Side-chain replacements in an antibody Fv against a putative addiction module antidote protein

The target was a bacterial putative addiction module antidote protein: MAKKTKKPYREHDADFVTRLKDPEFAYEYLKATLDEKDMPEVFMDALSHVAKAKGVREIATETKLNRENLYKLLSKDGNPTLSSLYSILDALGLKLSLEPKKKAI

The starting Fv had these heavy and light chains, each numbered sequentially: VH: QVQLVQSGAEVKKPGSSVKVSCKASGQNASVYWASWVRQAPGQGLEYLGIIFLANGKPNYNEKFKGRVTITADKSTSTAYMELSSLRSEDTAVYYCARGTTIDSRRYGKSDVWGQGTMVTVSS VL: DVVMTQSPLSLPVTLGQPASISCRSSQSLSESEAYESIYWFQQRPGQSPRRLIYKLSNRDSGVPDRFSGSGSGTDFTLKISRVEAEDVGVYYCMQRLRGPRTFGQGTKLEIK

Computed backbone of the complex, before any changes:
Amino acid sequence: MAKKTKKPYREHDADFVTRLKDPEFAYEYLKATLDEKDMPEVFMDALSHVAKAKGVREIATETKLNRENLYKLLSKDGNPTLSSLYSILDALGLKLSLEPKKKAI
Amino acid sequence: QVQLVQSGAEVKKPGSSVKVSCKASGQNASVYWASWVRQAPGQGLEYLGIIFLANGKPNYNEKFKGRVTITADKSTSTAYMELSSLRSEDTAVYYCARGTTIDSRRYGKSDVWGQGTMVTVSS
Amino acid sequence: DVVMTQSPLSLPVTLGQPASISCRSSQSLSESEAYESIYWFQQRPGQSPRRLIYKLSNRDSGVPDRFSGSGSGTDFTLKISRVEAEDVGVYYCMQRLRGPRTFGQGTKLEIK
Repeated sequence: MAKKTKKPYREHDADFVTRLKDPEFAYEYLKATLDEKDMPEVFMDALSHVAKAKGVREIATETKLNRENLYKLLSKDGNPTLSSLYSILDALGLKLSLEPKKKAI
Repeated sequence: QVQLVQSGAEVKKPGSSVKVSCKASGQNASVYWASWVRQAPGQGLEYLGIIFLANGKPNYNEKFKGRVTITADKSTSTAYMELSSLRSEDTAVYYCARGTTIDSRRYGKSDVWGQGTMVTVSS
Repeated sequence: DVVMTQSPLSLPVTLGQPASISCRSSQSLSESEAYESIYWFQQRPGQSPRRLIYKLSNRDSGVPDRFSGSGSGTDFTLKISRVEAEDVGVYYCMQRLRGPRTFGQGTKLEIK
């Protein structure tokens, strides 16, 4: 397991990337992007960050998607199919689910 | 713990611009939303906009059409708010805030606010 | 924009007594919409605001259980079951579902 190094700017970026490899941290990061209803597209941006932190090559192997195609799907202009999204999330140790809206009590 | 430190107070003339910085320090500070809210003296809170720090993508309150620009520098975990064409009614304390803790299961759900930056616009 | 109107604007309360702060929205919110969009903030004297309640009724970490939020339609309420000295400050409701986030004008809670 990699140890953190305490250094200026570059360490913050490396620490973030290392934290994104932790599935629990990645889950919370992705979940936080859904808190802003006015910017739903940022979920895909965050998914790209998580996928890149894990390794696009590894994701491509597990999903059986071409690496170049995977970069396109995860880009800001990407529009993955539901099947592709399921596959990418599964490779990240996540799954899609639905919850009914809560009612105020 | 994440801490938000804002740049110092500024005195500006009408028609000029101000750029307030908000530096986050601590664990994983670059991964959050940063929002900007202002409070005129003796008044309530007014929302300006928000940015996702990791990608620098902003969304603005339409009231400030073309006068507000929110940016981020991920490498320094710093968000910026620039307000142009300043008027006396823009005199306010400007706050940055982060609304969600990344590791909410371990630490609970909370927000963090900067200390505020007083911007005074006077002729 | 959705206008949030608070009452009262000034709320003197005796220590240990309950307090109730009302917030009315200019647009009706269904039960699920209210749950997703209504927030409460506290600003103690000389301090930055802090969130107390998110999504209508959920307390932020470290917020005492004497604080509770509720409501639907146009009417929302923050209740403090027993006011303590540390509760002095201004309280704001906020909605974040429709248009830009908008705050109420604030309710100043004071100990009399």

All structures and binding effects described here were computed, and none was measured.

The first mutant carried arginine in place of heavy Thr100, in CDR-H3, and was predicted to fall far short of the starting design. Threonine had made a hydrogen bond to target Asp35, whereas the mutant could not be placed reliably on the target. Although arginine complements aspartate in charge, it was probably too long for the space.

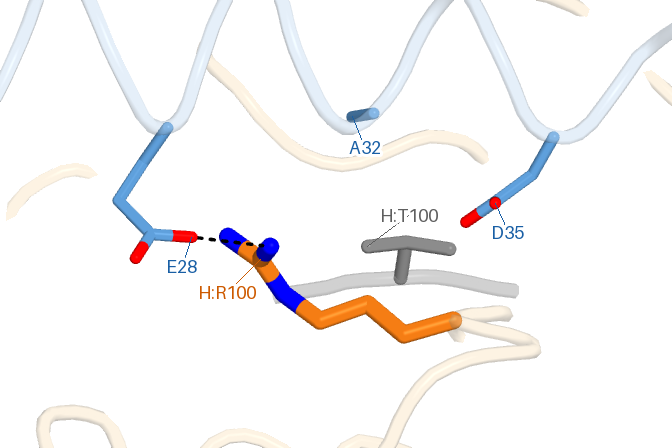
Arginine (orange) in place of heavy Thr100 (gray), with target Glu28, Ala32 and Asp35 (blue). The close-ups each come from a single predicted structure, whose polar contacts are dashed; a bond that most other predictions lack is treated as absent in the text.

With asparagine in place of light Arg101, in CDR-L3, predicted affinity went down sharply. The arginine had formed a salt bridge with target Glu36, and no convincing complex emerged without it. Short, neutral asparagine presumably lacked both the reach and the charge to serve that carboxylate.

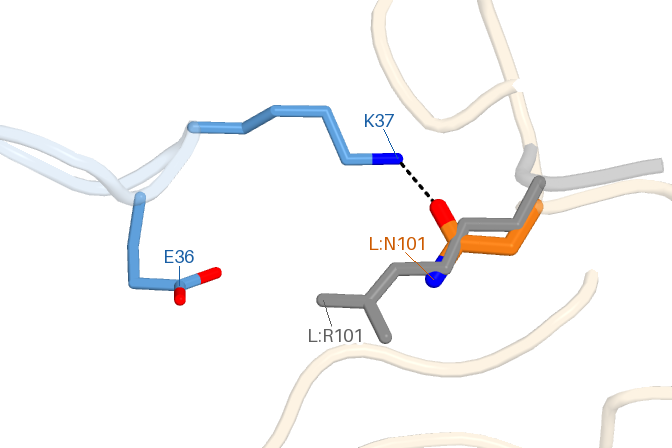
Asparagine in place of light Arg101, with target Glu36 and Lys37.

For phenylalanine in place of heavy Pro58, in CDR-H2, computed affinity stayed about level with the current lead, still the starting design. Both residues only grazed target Met39. Contacts gained elsewhere, including a salt bridge from heavy Lys57 to target Asp45, brought no evident benefit.

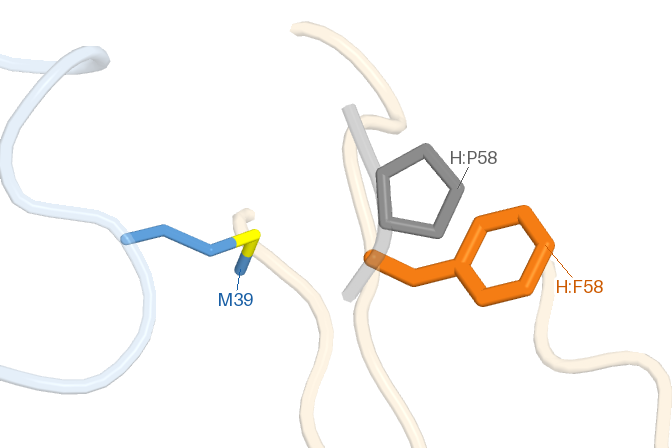
Phenylalanine in place of heavy Pro58, with target Met39.

With methionine in place of heavy Asn55, also in CDR-H2, modelled affinity declined steeply. Asparagine had rested against target Asp45 and hydrogen-bonded to it, while the mutant had no dependable binding mode. A methionine side chain cannot donate that bond, and its extra length may have crowded the site.

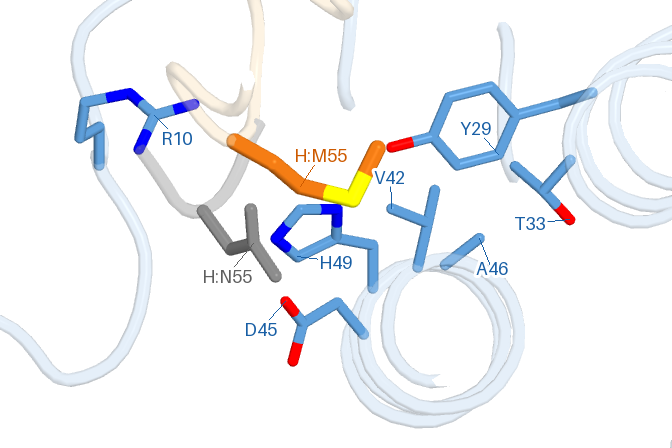
Methionine in place of heavy Asn55, with target residues including Tyr29, Val42 and Asp45.

As long as it carried leucine in place of heavy Phe52, the binder was expected to underperform the current lead. This CDR-H2 ring had lain against target Tyr29, Thr33 and Val42, whereas leucine met Glu41 and Val42 in a shifted complex. Heavy Trp33 also lost its contact with target Met39 and its hydrogen bond to the target backbone at Ala32, suggesting that the broad ring helped seat its neighbours.

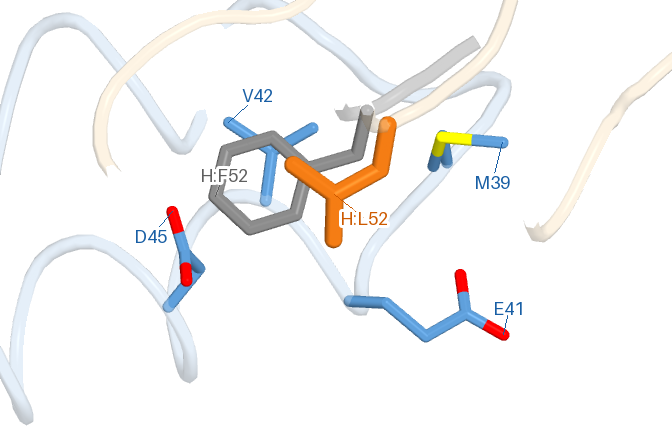
Leucine in place of heavy Phe52, with target Met39, Glu41, Val42 and Asp45.

Predicted affinity for valine in place of heavy Ile102, in CDR-H3, stayed much the same. Either side chain merely brushed target Glu28, so removing one carbon probably sacrificed little buried surface.

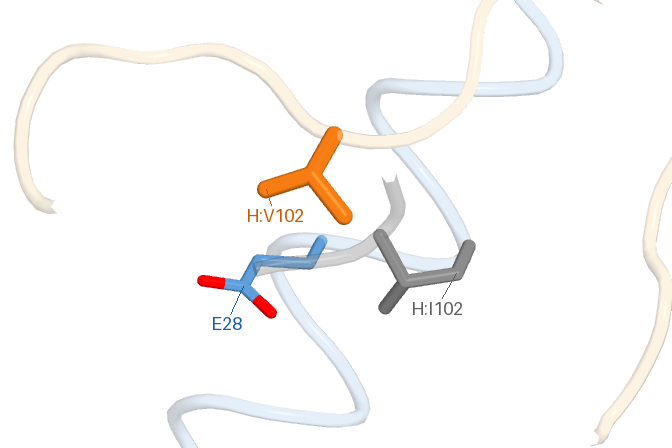
Valine in place of heavy Ile102, with target Glu28.

For methionine in place of heavy Lys57, in CDR-H2, computed affinity rose, and this mutant became the current lead. Lysine had touched target Met39 and formed a salt bridge with target Glu41. Methionine instead lay against target Glu41, Val42, Asp45 and Lys76, while heavy Lys74 in the framework gained a salt bridge with target Asp13. Broader packing, perhaps helped by removing a positive charge near target Lys76, apparently outweighed the lost ion pair.

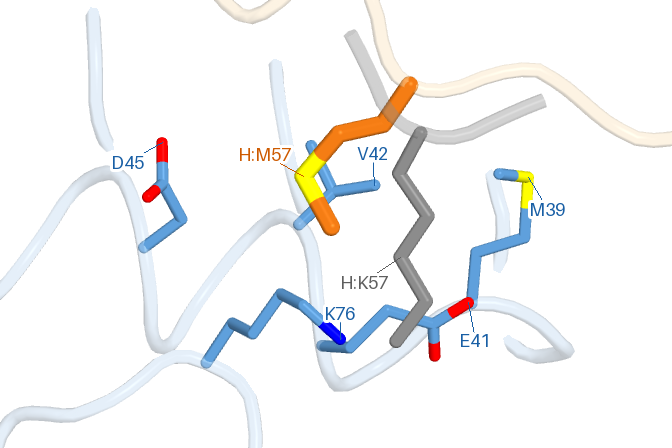
Methionine in place of heavy Lys57, with target Met39, Glu41, Val42, Asp45 and Lys76.

With leucine in place of heavy Val31, in CDR-H1, modelled affinity declined greatly. Valine had touched target Phe25, but leucine found no lasting partner and the binder moved. Heavy Ser30 and Tyr32 gained contacts, while heavy Trp33 lost its bond to target Ala32 and heavy Met57 left target Asp45. In this background, the larger side chain seemingly could not fit without disturbing the interface.

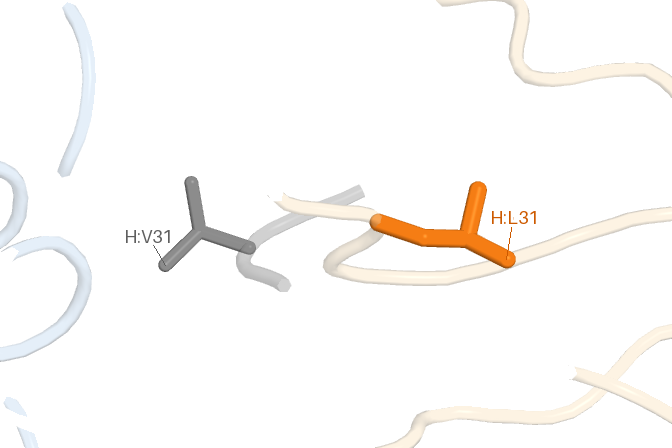
Leucine in place of heavy Val31.

With alanine in place of heavy Pro58, the binder was predicted to track the current lead closely. Alanine, like proline and phenylalanine, made only glancing contact with target Met39. Tolerance of such different residues suggested that this side chain contributed little, and proline was kept.

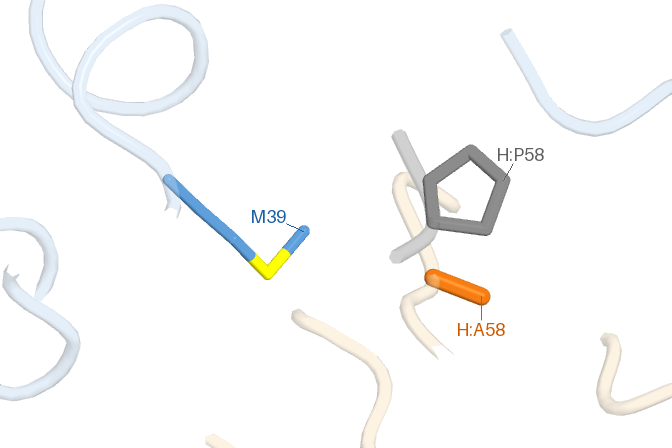
Alanine in place of heavy Pro58, with target Met39.

Predicted affinity for serine in place of light Arg96, in CDR-L3, went down severely. Arginine had formed a salt bridge with target Glu36 and a hydrogen bond to the target backbone at Asp35. The mutant's placement was uncertain, probably because a small, neutral side chain could supply neither link.

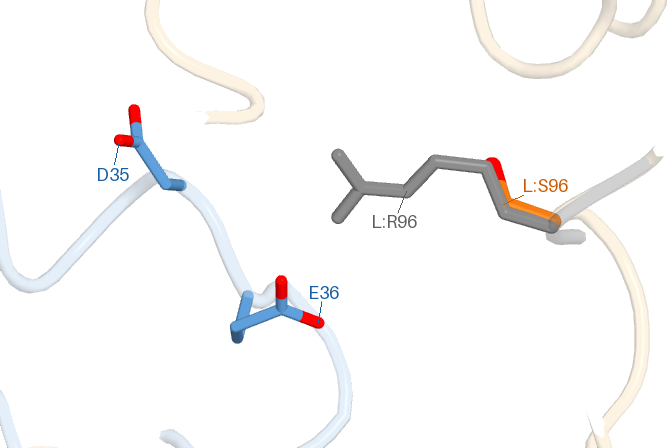
Serine in place of light Arg96, with target Asp35 and Glu36.

For aspartate in place of light Tyr35, in CDR-L1, computed affinity fell far below that of the current lead. Tyrosine had leaned on target Lys102, whereas aspartate held no stable contact and the binder shifted. An acid might seem a natural partner for lysine, but the ring's packing surface appeared to matter more.

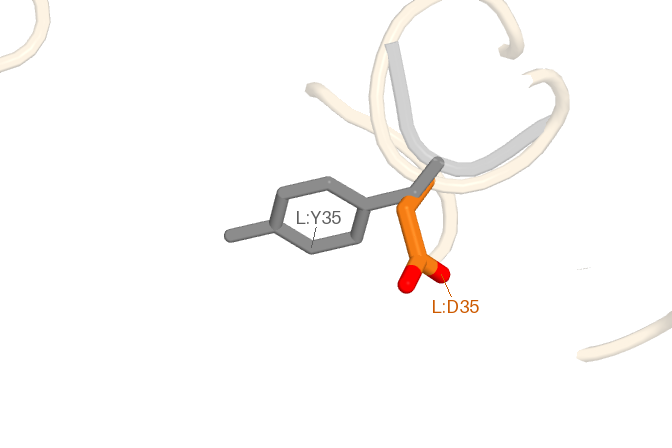
Aspartate in place of light Tyr35.

With isoleucine in place of heavy Ala34, in CDR-H1, modelled affinity improved, and the replacement joined heavy Met57 in the current lead. Neither residue consistently touched the target, so direct contacts did not explain the gain. Elsewhere, heavy Asn28 reached target Phe25, heavy Val31 reached target Tyr29, and light Tyr35 reached target Lys101. The bulkier side chain may have adjusted the loop from within the antibody.

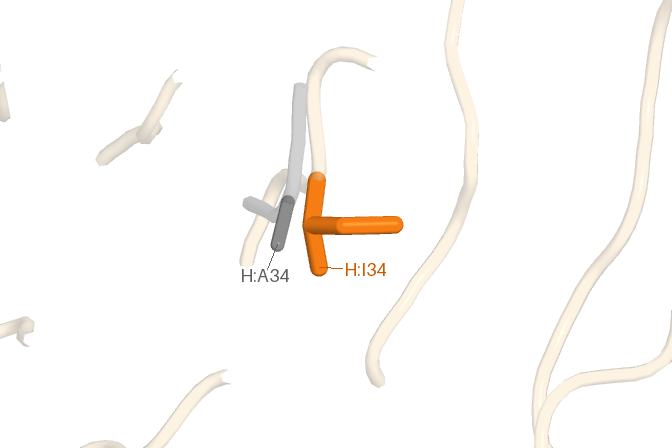
Isoleucine in place of heavy Ala34.

Given glutamine in place of light Arg96, the binder was expected to underperform the current lead. The links to target Asp35 and Glu36 disappeared, as did contacts from light Tyr35 and light Glu36 to target Lys101. Glutamine is longer than serine but also neutral, so both results pointed to a need for arginine's charge and reach.

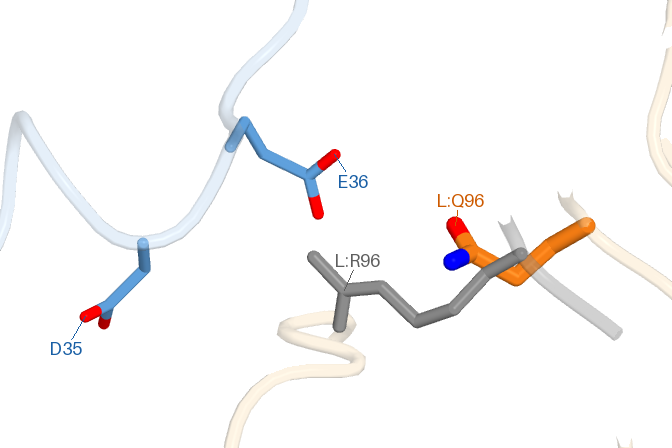
Glutamine in place of light Arg96, with target Asp35 and Glu36.

When valine in place of heavy Ile102 was tested in this newer background, predicted affinity again stayed about the same. Isoleucine now touched target Lys31 and Asp35, and valine kept only the latter. The lost contact seemed to be worth little, and the current lead was unchanged.

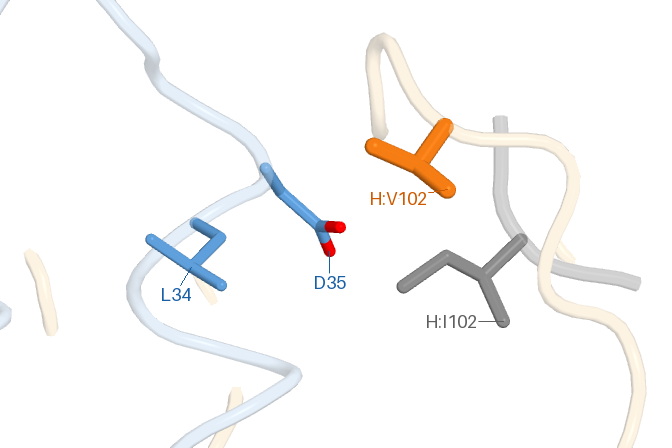
Valine in place of heavy Ile102, with target Leu34 and Asp35.

For tyrosine in place of heavy Asn59, in CDR-H2, computed affinity fell steeply. Asparagine had sat against target Met39, and the mutant yielded no trustworthy bound arrangement. Aromatic rings often pair well with methionine, but here there was probably too little room.

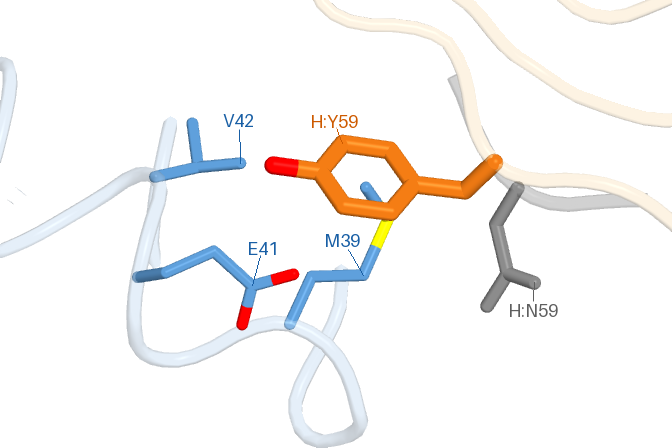
Tyrosine in place of heavy Asn59, with target Met39, Glu41 and Val42.

With tyrosine in place of heavy Met57, modelled affinity held roughly steady, and methionine was retained. Tyrosine preserved the packing against target Val42, Asp45 and Lys76, trading contact with target Glu41 for a hydrogen bond to Asp45. Either large, uncharged side chain appeared to suit this surface.

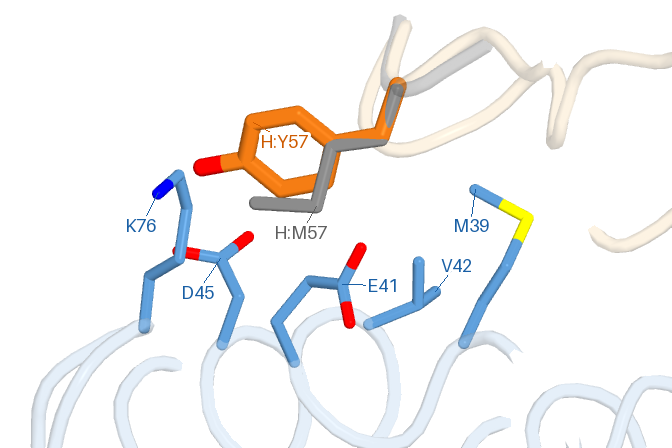
Tyrosine in place of heavy Met57, with target Met39, Glu41, Val42, Asp45 and Lys76.

With leucine in place of heavy Val31, now alongside heavy Ile34, the binder was predicted to outbind the current lead, and the replacement was kept. Leucine retained valine's contacts with target Phe25 and Tyr29 and added target Glu28, while heavy Asn55 gained a hydrogen bond to target Tyr29. This mutant differed from the earlier, unfavorable Leu31 mutant only at heavy position 34. Isoleucine there had plausibly positioned the loop so that the longer side chain could fit.

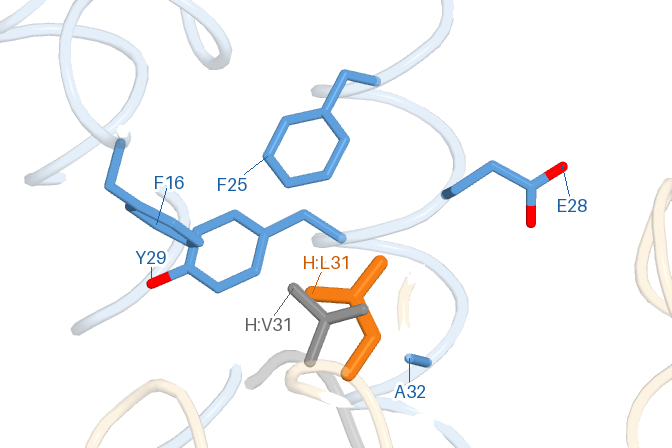
Leucine in place of heavy Val31, with target Phe16, Phe25, Glu28, Tyr29 and Ala32.

The best design overall combined heavy Leu31, Ile34 and Met57 and was predicted to bind far better than the start, with a confidently modelled interface: VH: QVQLVQSGAEVKKPGSSVKVSCKASGQNASLYWISWVRQAPGQGLEYLGIIFLANGMPNYNEKFKGRVTITADKSTSTAYMELSSLRSEDTAVYYCARGTTIDSRRYGKSDVWGQGTMVTVSS VL: DVVMTQSPLSLPVTLGQPASISCRSSQSLSESEAYESIYWFQQRPGQSPRRLIYKLSNRDSGVPDRFSGSGSGTDFTLKISRVEAEDVGVYYCMQRLRGPRTFGQGTKLEIK

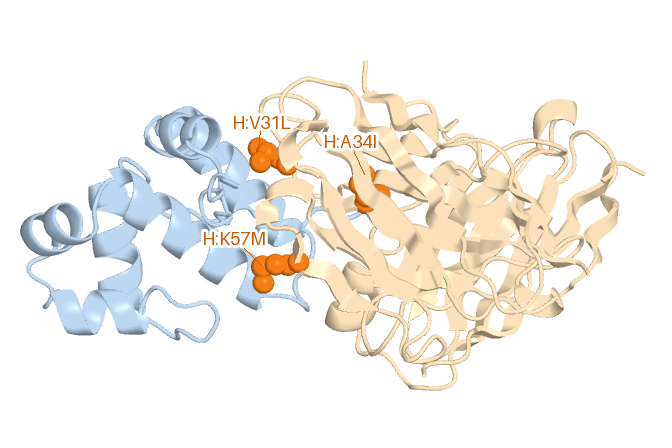
The final complex, with the target pale blue, the binder pale orange and side chains differing from the start as orange spheres.

Against this target, the predictions favored hydrophobic heavy-chain packing on the helical surface around target Phe25, Tyr29, Thr33 and Val42. That meant aromatic Trp33 and Phe52, uncharged methionine or tyrosine at position 57, and leucine at 31 only when Ile34 accompanied it. In the light chain, they favored arginines at both 96 and 101 to pair with target Glu36, and the ring of Tyr35 against target Lys101 and Lys102.

Compact polar residues were preferred at heavy positions 55, 59 and 100, although in the final model heavy Thr101 supplied the hydrogen bonds to target Asp35. Heavy positions 58 and 102 tolerated the replacements tried. The predictions argued against enlarging the compact polar residues, neutralizing either light-chain arginine, or removing the ring of heavy Phe52 or light Tyr35.